The target is an Enterococcus protein containing a FeoA-like domain, a family associated with ferrous iron transport.

Target sequence: MNILQANMHQTYEISKIKTDEKVTKRLQDLGIVPKSEVVLIQLSKESGVIVLKNSRLALATEILSQIEITEKKTRVQWIPLDEVKIGERVKVISIHGEGAVKRRLMDMGVTKNVEILVRKVAPLGDPIEVVLRGYNLSLRKAEATLILVERQVSEDE

Starting sequence of the 65-residue minibinder: SNHMFRIPIKRGRYDIVFIAYGGVYVLQMTENEDVDDEDVPEVDITNEEIIELYREAKEIYERLQ

In silico complex, binder last:
């Protein structure tokens, strides 16, 4: 399968690059190499945005269609958002709080199945800066702990 | 042709570059981690803005051909 066939916001592993030699070399210089982790985070008719490590790359869909990927064998964890490590991407499962706190989080775009990238965590664990729906959001630890997320864990022994 | 065309853009802690080379167009955005814990403007760039920057830079490049 190729990147255009990827589930949005899911981590895949690059298996093969099918472009000609010159284009392949250029893609490799960008970090697009076999065994690298890649996530599709935006797709339009002519281009898409992928994430590799800490870089966001916009590329033409015709290039993305030539990058073969495989699903990673991962186990799933359900943890509070404040336990997610910097740089990890997680998917919202539920919000535990009730009333006004839950409504405020949902109004800010924290809803089921939304992908969250933890960008930065202050030294005391509060606030936690995240990216969701393409924008930054700063969360208090007390708010983040109410957000249950699904985390993919790679089993490499 | 085979010439590399680059448009560098610096926004706060983000290094953004558009590259056109060998028929490959890419806009690359990387956060510079060395500027943590200063009074750096917190402005992020959305994925929609990345798509727009890609299109604009590509149009500039194609007009220069």

The site combines a helical patch of the target, including V23, R26, L27 and L30, with strands and loops carrying I41, Q42, S44, S47 to V49, and N54 to A60. All structures and binding effects described here come from computation, not measurement.

Each variant is built on, and compared with, the current lead, meaning the best design so far. Residues below belong to the binder unless marked as the target's.

With E31L, is the binder any worse than the starting design? No, it is predicted to bind about the same. This position in the third strand only grazes target N54, whether it holds glutamate or leucine. Trading charge for a hydrophobic group seems to matter little at this fringe, and E31 stays.

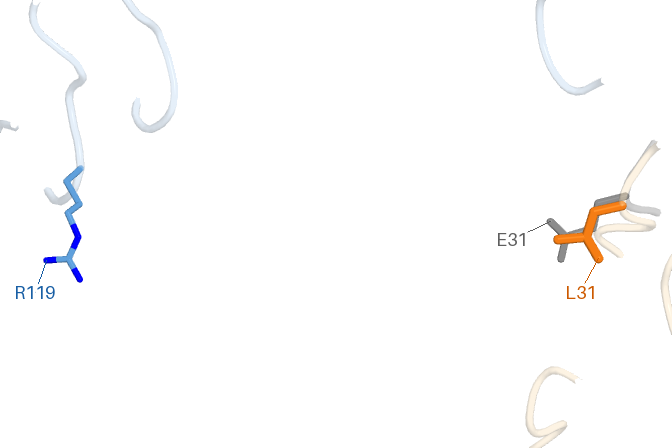
E31L is shown with target R119, with the old side chain in gray, the new one in orange and the target in blue. Only one of the repeated predictions is pictured each time, with dashes for its possible hydrogen bonds; a bond that most other predictions lack is treated as absent in the text.

Does the D44Y variant gain or lose affinity? It loses a great deal of predicted affinity. D44, in the fourth strand, forms a salt bridge with target R56, while the tyrosine variant cannot be placed reliably on the target. The ring may be too bulky here, so the loss need not reflect the missing charge.

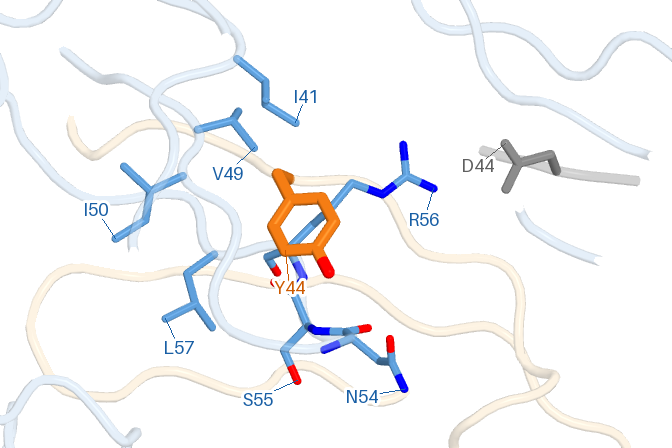
D44Y is laid onto the earlier pose, with target residues including V49, S55 and R56.

What does Y25D+L27Y+E33I+D36N do to the strength of the complex? It greatly weakens the modelled complex. In the current lead, L27 makes a backbone hydrogen bond with target A58, Y25 and E33 only brush the target, and loop residue D36 has no lasting contact. No dependable arrangement emerges for the variant. Changing two residues in the third strand may disturb its pairing with the target, though no replacement can be singled out.

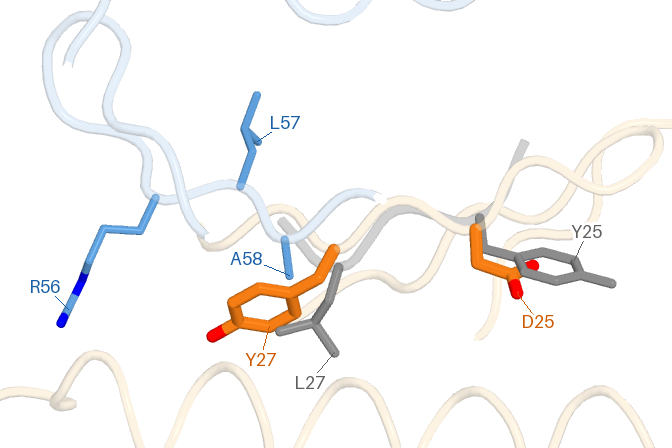
L27Y and Y25D are overlaid on the earlier pose beside target R56, L57 and A58.

Would E48G make a stronger or weaker binder? Neither; the prediction is comparable to before. This helix position lies at the edge of target Q42 with either residue, so the glutamate apparently contributes little. Glycine often destabilizes helices, but no penalty is evident here. The current lead is unchanged.

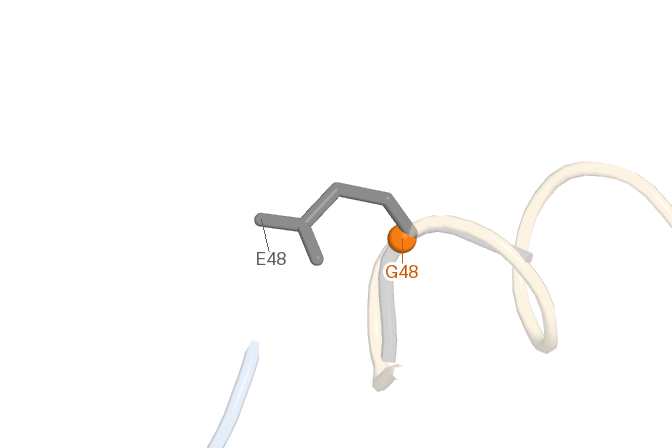
E48G is shown with the old binder laid onto the new pose.

Does Y25W+L27Q+M29G+D44Y enhance binding? No, computed binding is sharply diminished, and the variant's position is uncertain. Beforehand, L27 and M29 pair through their backbones with target A58 and R56, D44 bridges to that arginine, and Y25 skims the surface. A flexible glycine could loosen the strand, but the set also includes D44Y, which is damaging alone.

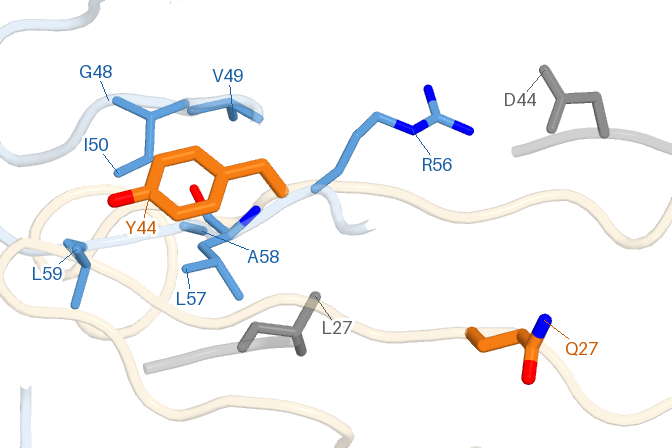
L27Q and D44Y are placed on the earlier pose, with target residues including V49, R56 and A58.

Is Y25L+L27Y+D36Y+D44R harmful or helpful to the complex? It is predicted to be very harmful. D44R puts a positive charge where aspartate paired with target R56, and L27Y alters a residue whose backbone bonds to target A58. Repulsion and crowding are both plausible, but with four replacements and no trustworthy structure, they remain guesses.

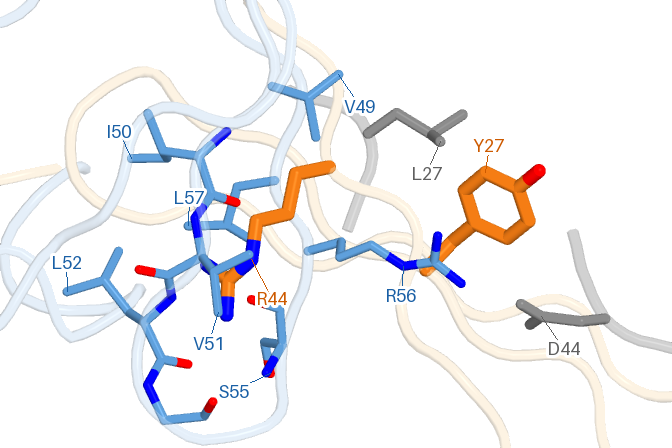
D44R and L27Y are superimposed on the earlier pose, with target residues including S55, R56 and L57.

After Y14Q+V24L+V26I+T46W, is the binder worse than the current lead? Yes, it is expected to bind worse. Originally, V24 rests against target V23, and V26 nestles among target L30, L57 and L59. Y14 hydrogen-bonds to target R119, while T46 just reaches target R56. Larger side chains may overfill the hydrophobic patch, although the variant has no reliable placement to confirm this.

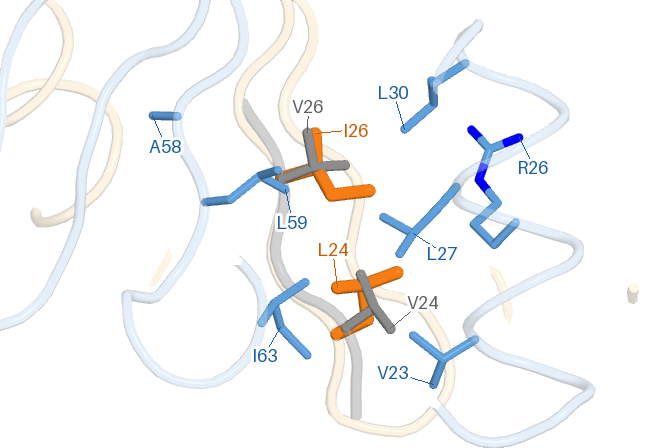
V26I and V24L appear with target residues including V23, L27, L30 and L59.

Does L27Y alone gain or lose affinity? It loses affinity in the prediction, and its binding geometry becomes unclear. The bond from L27 to target A58 uses backbone atoms, which tyrosine also has. The side chain may therefore matter indirectly, with leucine holding the third strand in shape better than a large ring does.

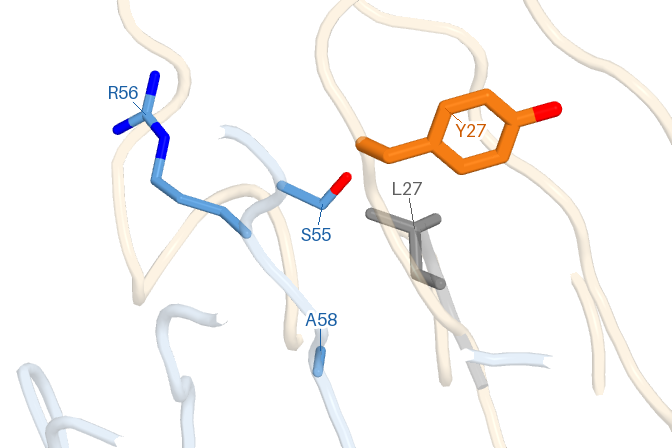
L27Y is laid onto the earlier pose near target S55, R56 and A58.

What does L27D do to the strength of the complex? It is predicted to weaken it severely. Again, no convincing pose remains to show the backbone bond with target A58. Aspartate is charged and poorly suited to strands, which could explain why it fares worse than tyrosine.

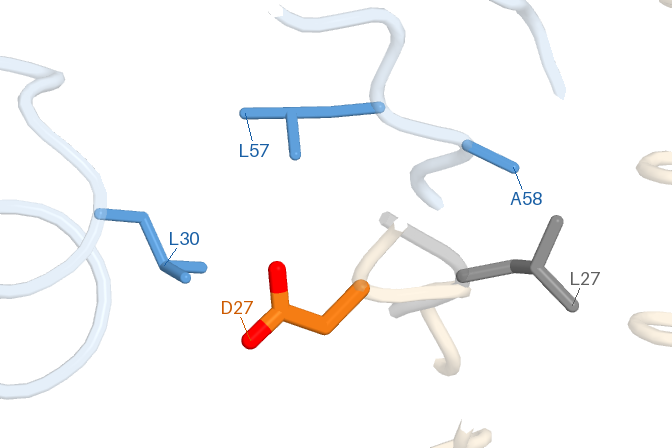
L27D is shown with target L30, L57 and A58.

Would N2R give a stronger or weaker binder? Neither, as modelled binding is comparable. N2, in the opening loop, faintly touches target K22, and arginine finds no regular partner. Binder R6 also comes near the like-charged target R26, without an evident net cost. The replacement is not kept.

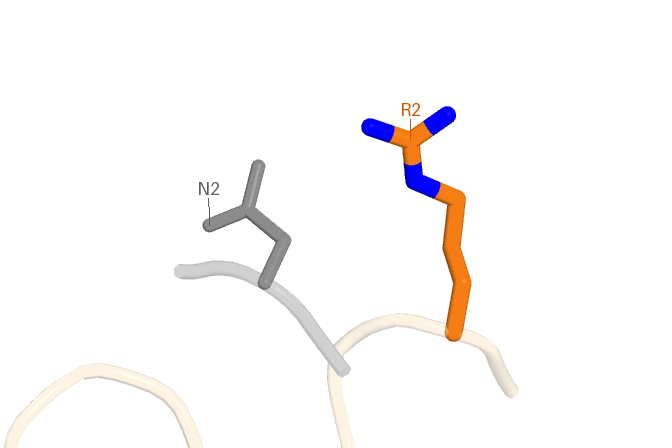
N2R is shown with the previous binder overlaid on the new pose.

Does M29V enhance binding? Yes, predicted binding is greatly enhanced, and this variant becomes the current lead. Both residues make the backbone hydrogen bond with target R56, and valine actually gives up methionine's packing against that residue. The contacts thus do not explain the gain. A reasonable inference is that valine, being beta-branched and strand-favoring, steadies the third strand for pairing.

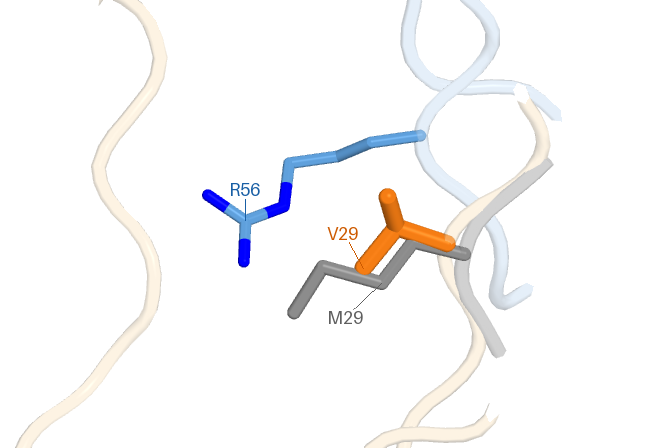
M29V is shown beside target R56.

Is Y25E harmful or helpful? It is computed to be helpful, and it joins M29V in the current lead. Either side chain at this third-strand position only skims target A58 and L59, but neighboring V24 gains packing against target L27. Glutamate may let the strand settle closer to the target's helical patch, an indirect benefit.

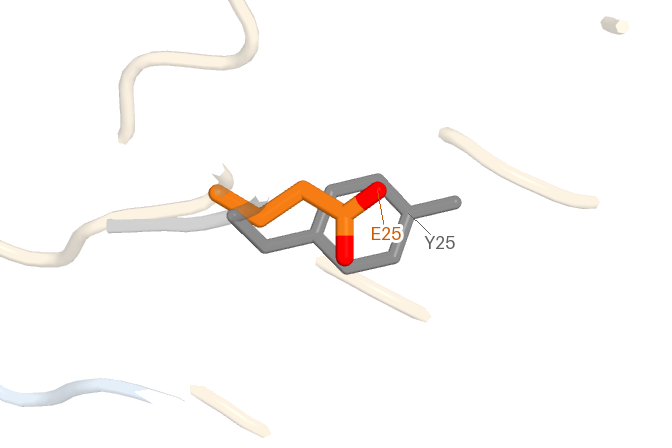
Y25E is shown in close-up, with no target residue near enough to draw.

With R13M+D44S+N47Q+Y54T, is the binder worse than the current lead? Yes, its predicted binding is far worse. In the helix, Y54 lies against target S47, A58 and L59 and hydrogen-bonds to the backbone of target A60; the smaller threonine retains only the A58 contact. Q47 still meets target I41 and Q42 but lacks asparagine's hydrogen bond to target R56, and I51 loses touch with target G48. S44 trades the salt bridge for a bond to the backbone of target G97, while position 13 stays uninvolved. Thinner helix contacts probably outweigh a new salt bridge between R55 and target E46, though the individual effects cannot be separated.

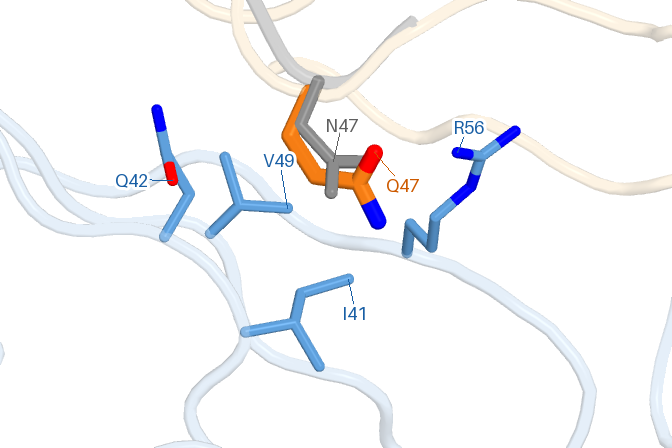
N47Q appears with target I41, Q42, V49 and R56, with the old binder laid onto the new pose.

Does the R55E variant gain or lose affinity? Neither; expected affinity is about unchanged. R55, in the helix, has no stable target contact, whereas glutamate hydrogen-bonds to target S47, and I51 picks up target S44. A surface hydrogen bond competes with water and may be worth little. The current lead stands.

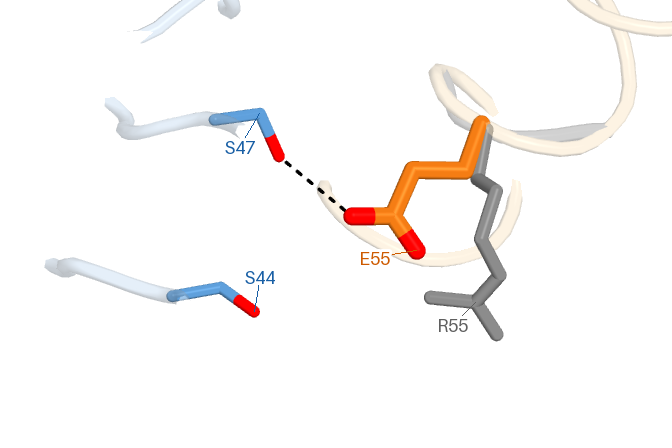
R55E appears with target S44 and S47, with the old binder superimposed on the new pose.

What does I51Y do to the strength of the complex? It weakens the predicted complex drastically. I51 extends from the helix to fit against target Q42, S47, G48 and V49. Tyrosine contacts target S44 and S47 instead, suggesting that its long, flat ring cannot occupy the same hollow. A new backbone hydrogen bond between E48 and target Q42 does not compensate.

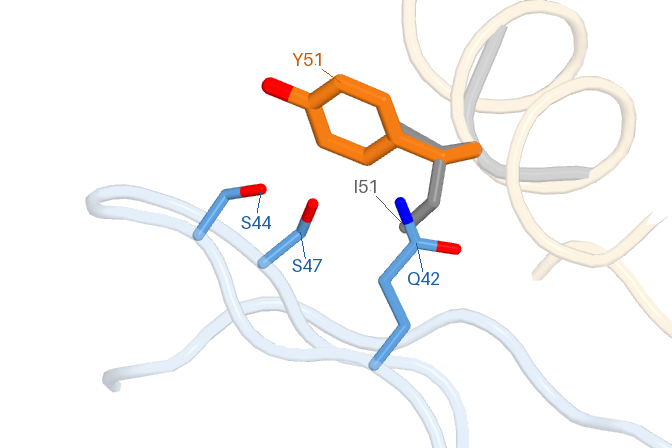
I51Y is shown with target Q42, S44 and S47, with the old binder overlaid on the new pose.

Would I19T+E42D+D44E+R55E make a stronger or weaker binder? A stronger one, by prediction, and all four replacements pass into the current lead. In the second strand, T19 hydrogen-bonds to target R26, which isoleucine only grazed in the preceding lead. Loop position 42 remains out of contact, E44 gives up the salt bridge with target R56, and E55 lightly touches target S44 and S47. Offering the target's R26 a hydroxyl partner is an appealing explanation, but I19T is not tested alone.

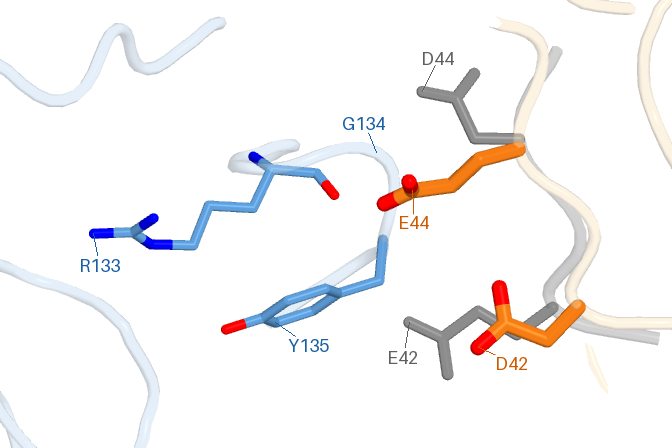
D44E and E42D appear with target R133, G134 and Y135, with the old binder laid onto the new pose.

Does the reversal E44D enhance binding? No, computed binding is essentially unaltered, so E44 stays. Aspartate restores the salt bridge with target R56 and also leans on target K102, where glutamate had no persistent contact. In this background, the bridge appears to add little.

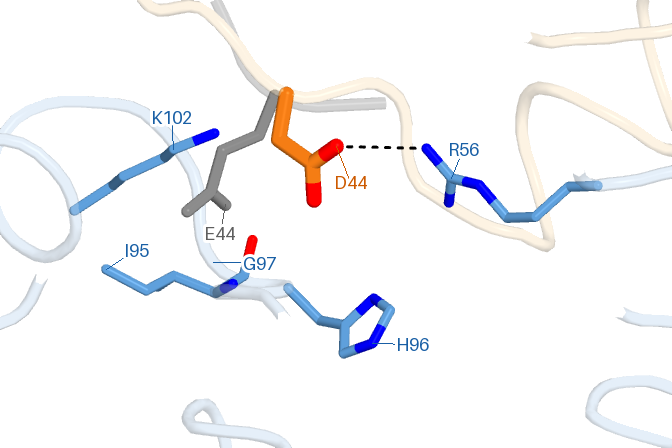
E44D is shown with target residues including R56, G97 and K102, with the old binder placed on the new pose.

Is E44Q harmful or helpful? Neither; it is modelled as roughly neutral and is not adopted. Neither side chain holds a target contact, although Q28 gains packing against target S55. Negative charge seems dispensable here, which fits the idea that tyrosine's trouble at position 44 comes from size or shape.

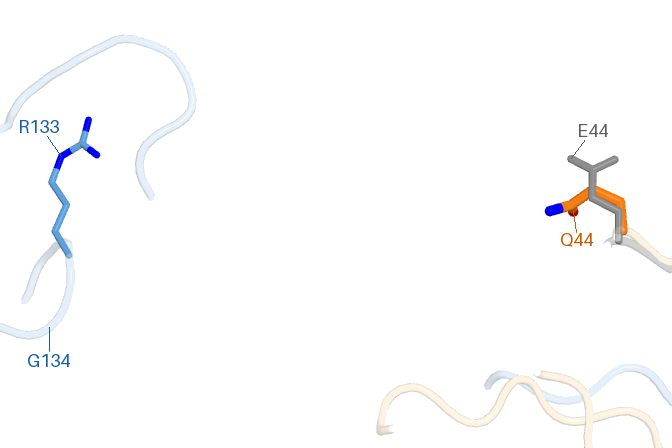
E44Q is shown with target R133 and G134.

After R13N+G22A+E44D+A57L, is the binder worse than the current lead? No, it is predicted to bind about the same. Loop residue A22 now packs against target R26, which also gains hydrogen bonds from the backbones of Y21 and V24. D44 recovers its salt bridge with target R56, Q28 meets target S55, and positions 13 and 57 remain off the interface. The added contacts bring no clear benefit, so the current lead is retained.

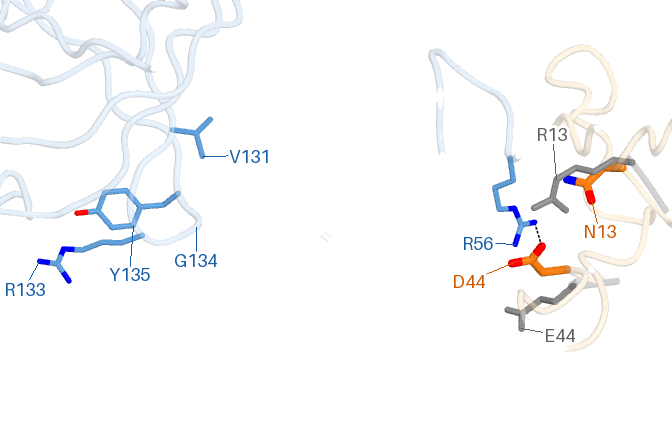
E44D and R13N appear with target residues including R56, R133 and Y135.

Which design is best overall? It is I19T+Y25E+M29V+E42D+D44E+R55E, which is predicted to bind far better than the start and has a confidently modelled interface.

Final sequence: SNHMFRIPIKRGRYDIVFTAYGGVEVLQVTENEDVDDEDVPDVEITNEEIIELYEEAKEIYERLQ

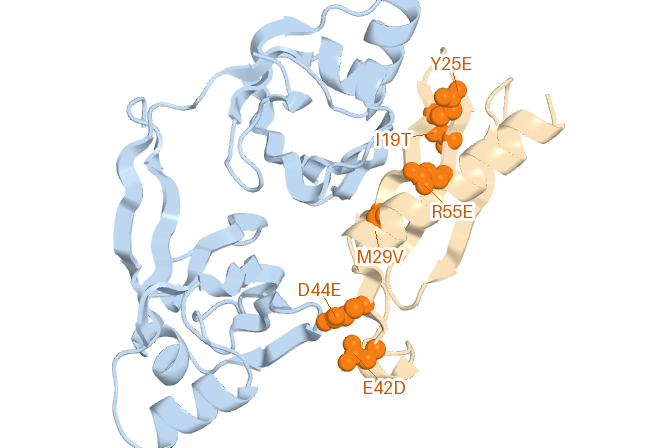
The whole final complex is shown with the target in pale blue, the binder in pale orange and the side chains that differ from the start as orange spheres.

What does this target want from a binder? The predictions favor a well-formed third strand whose backbone pairs with target A58 and R56. That means leucine at 27 rather than tyrosine or aspartate, valine at 29 rather than methionine, and glutamate over tyrosine at 25. Valines at 24 and 26 cover the target's hydrophobic patch, while T19 and Y21 offer target R26 a hydroxyl and an aromatic ring.

Along the binder's helix, the favored design uses N47 to hydrogen-bond with target R56, branched hydrophobic I50 and I51 to pack around target V49, and Y54 to combine ring packing with a bond to target A60. The predictions argue against tyrosine at 44 or 51, while position 44 accepts aspartate, glutamate or glutamine about equally. The single replacements at peripheral positions 2, 31, 48 and 55 barely move predicted binding, and an extra polar contact is no guarantee of improvement.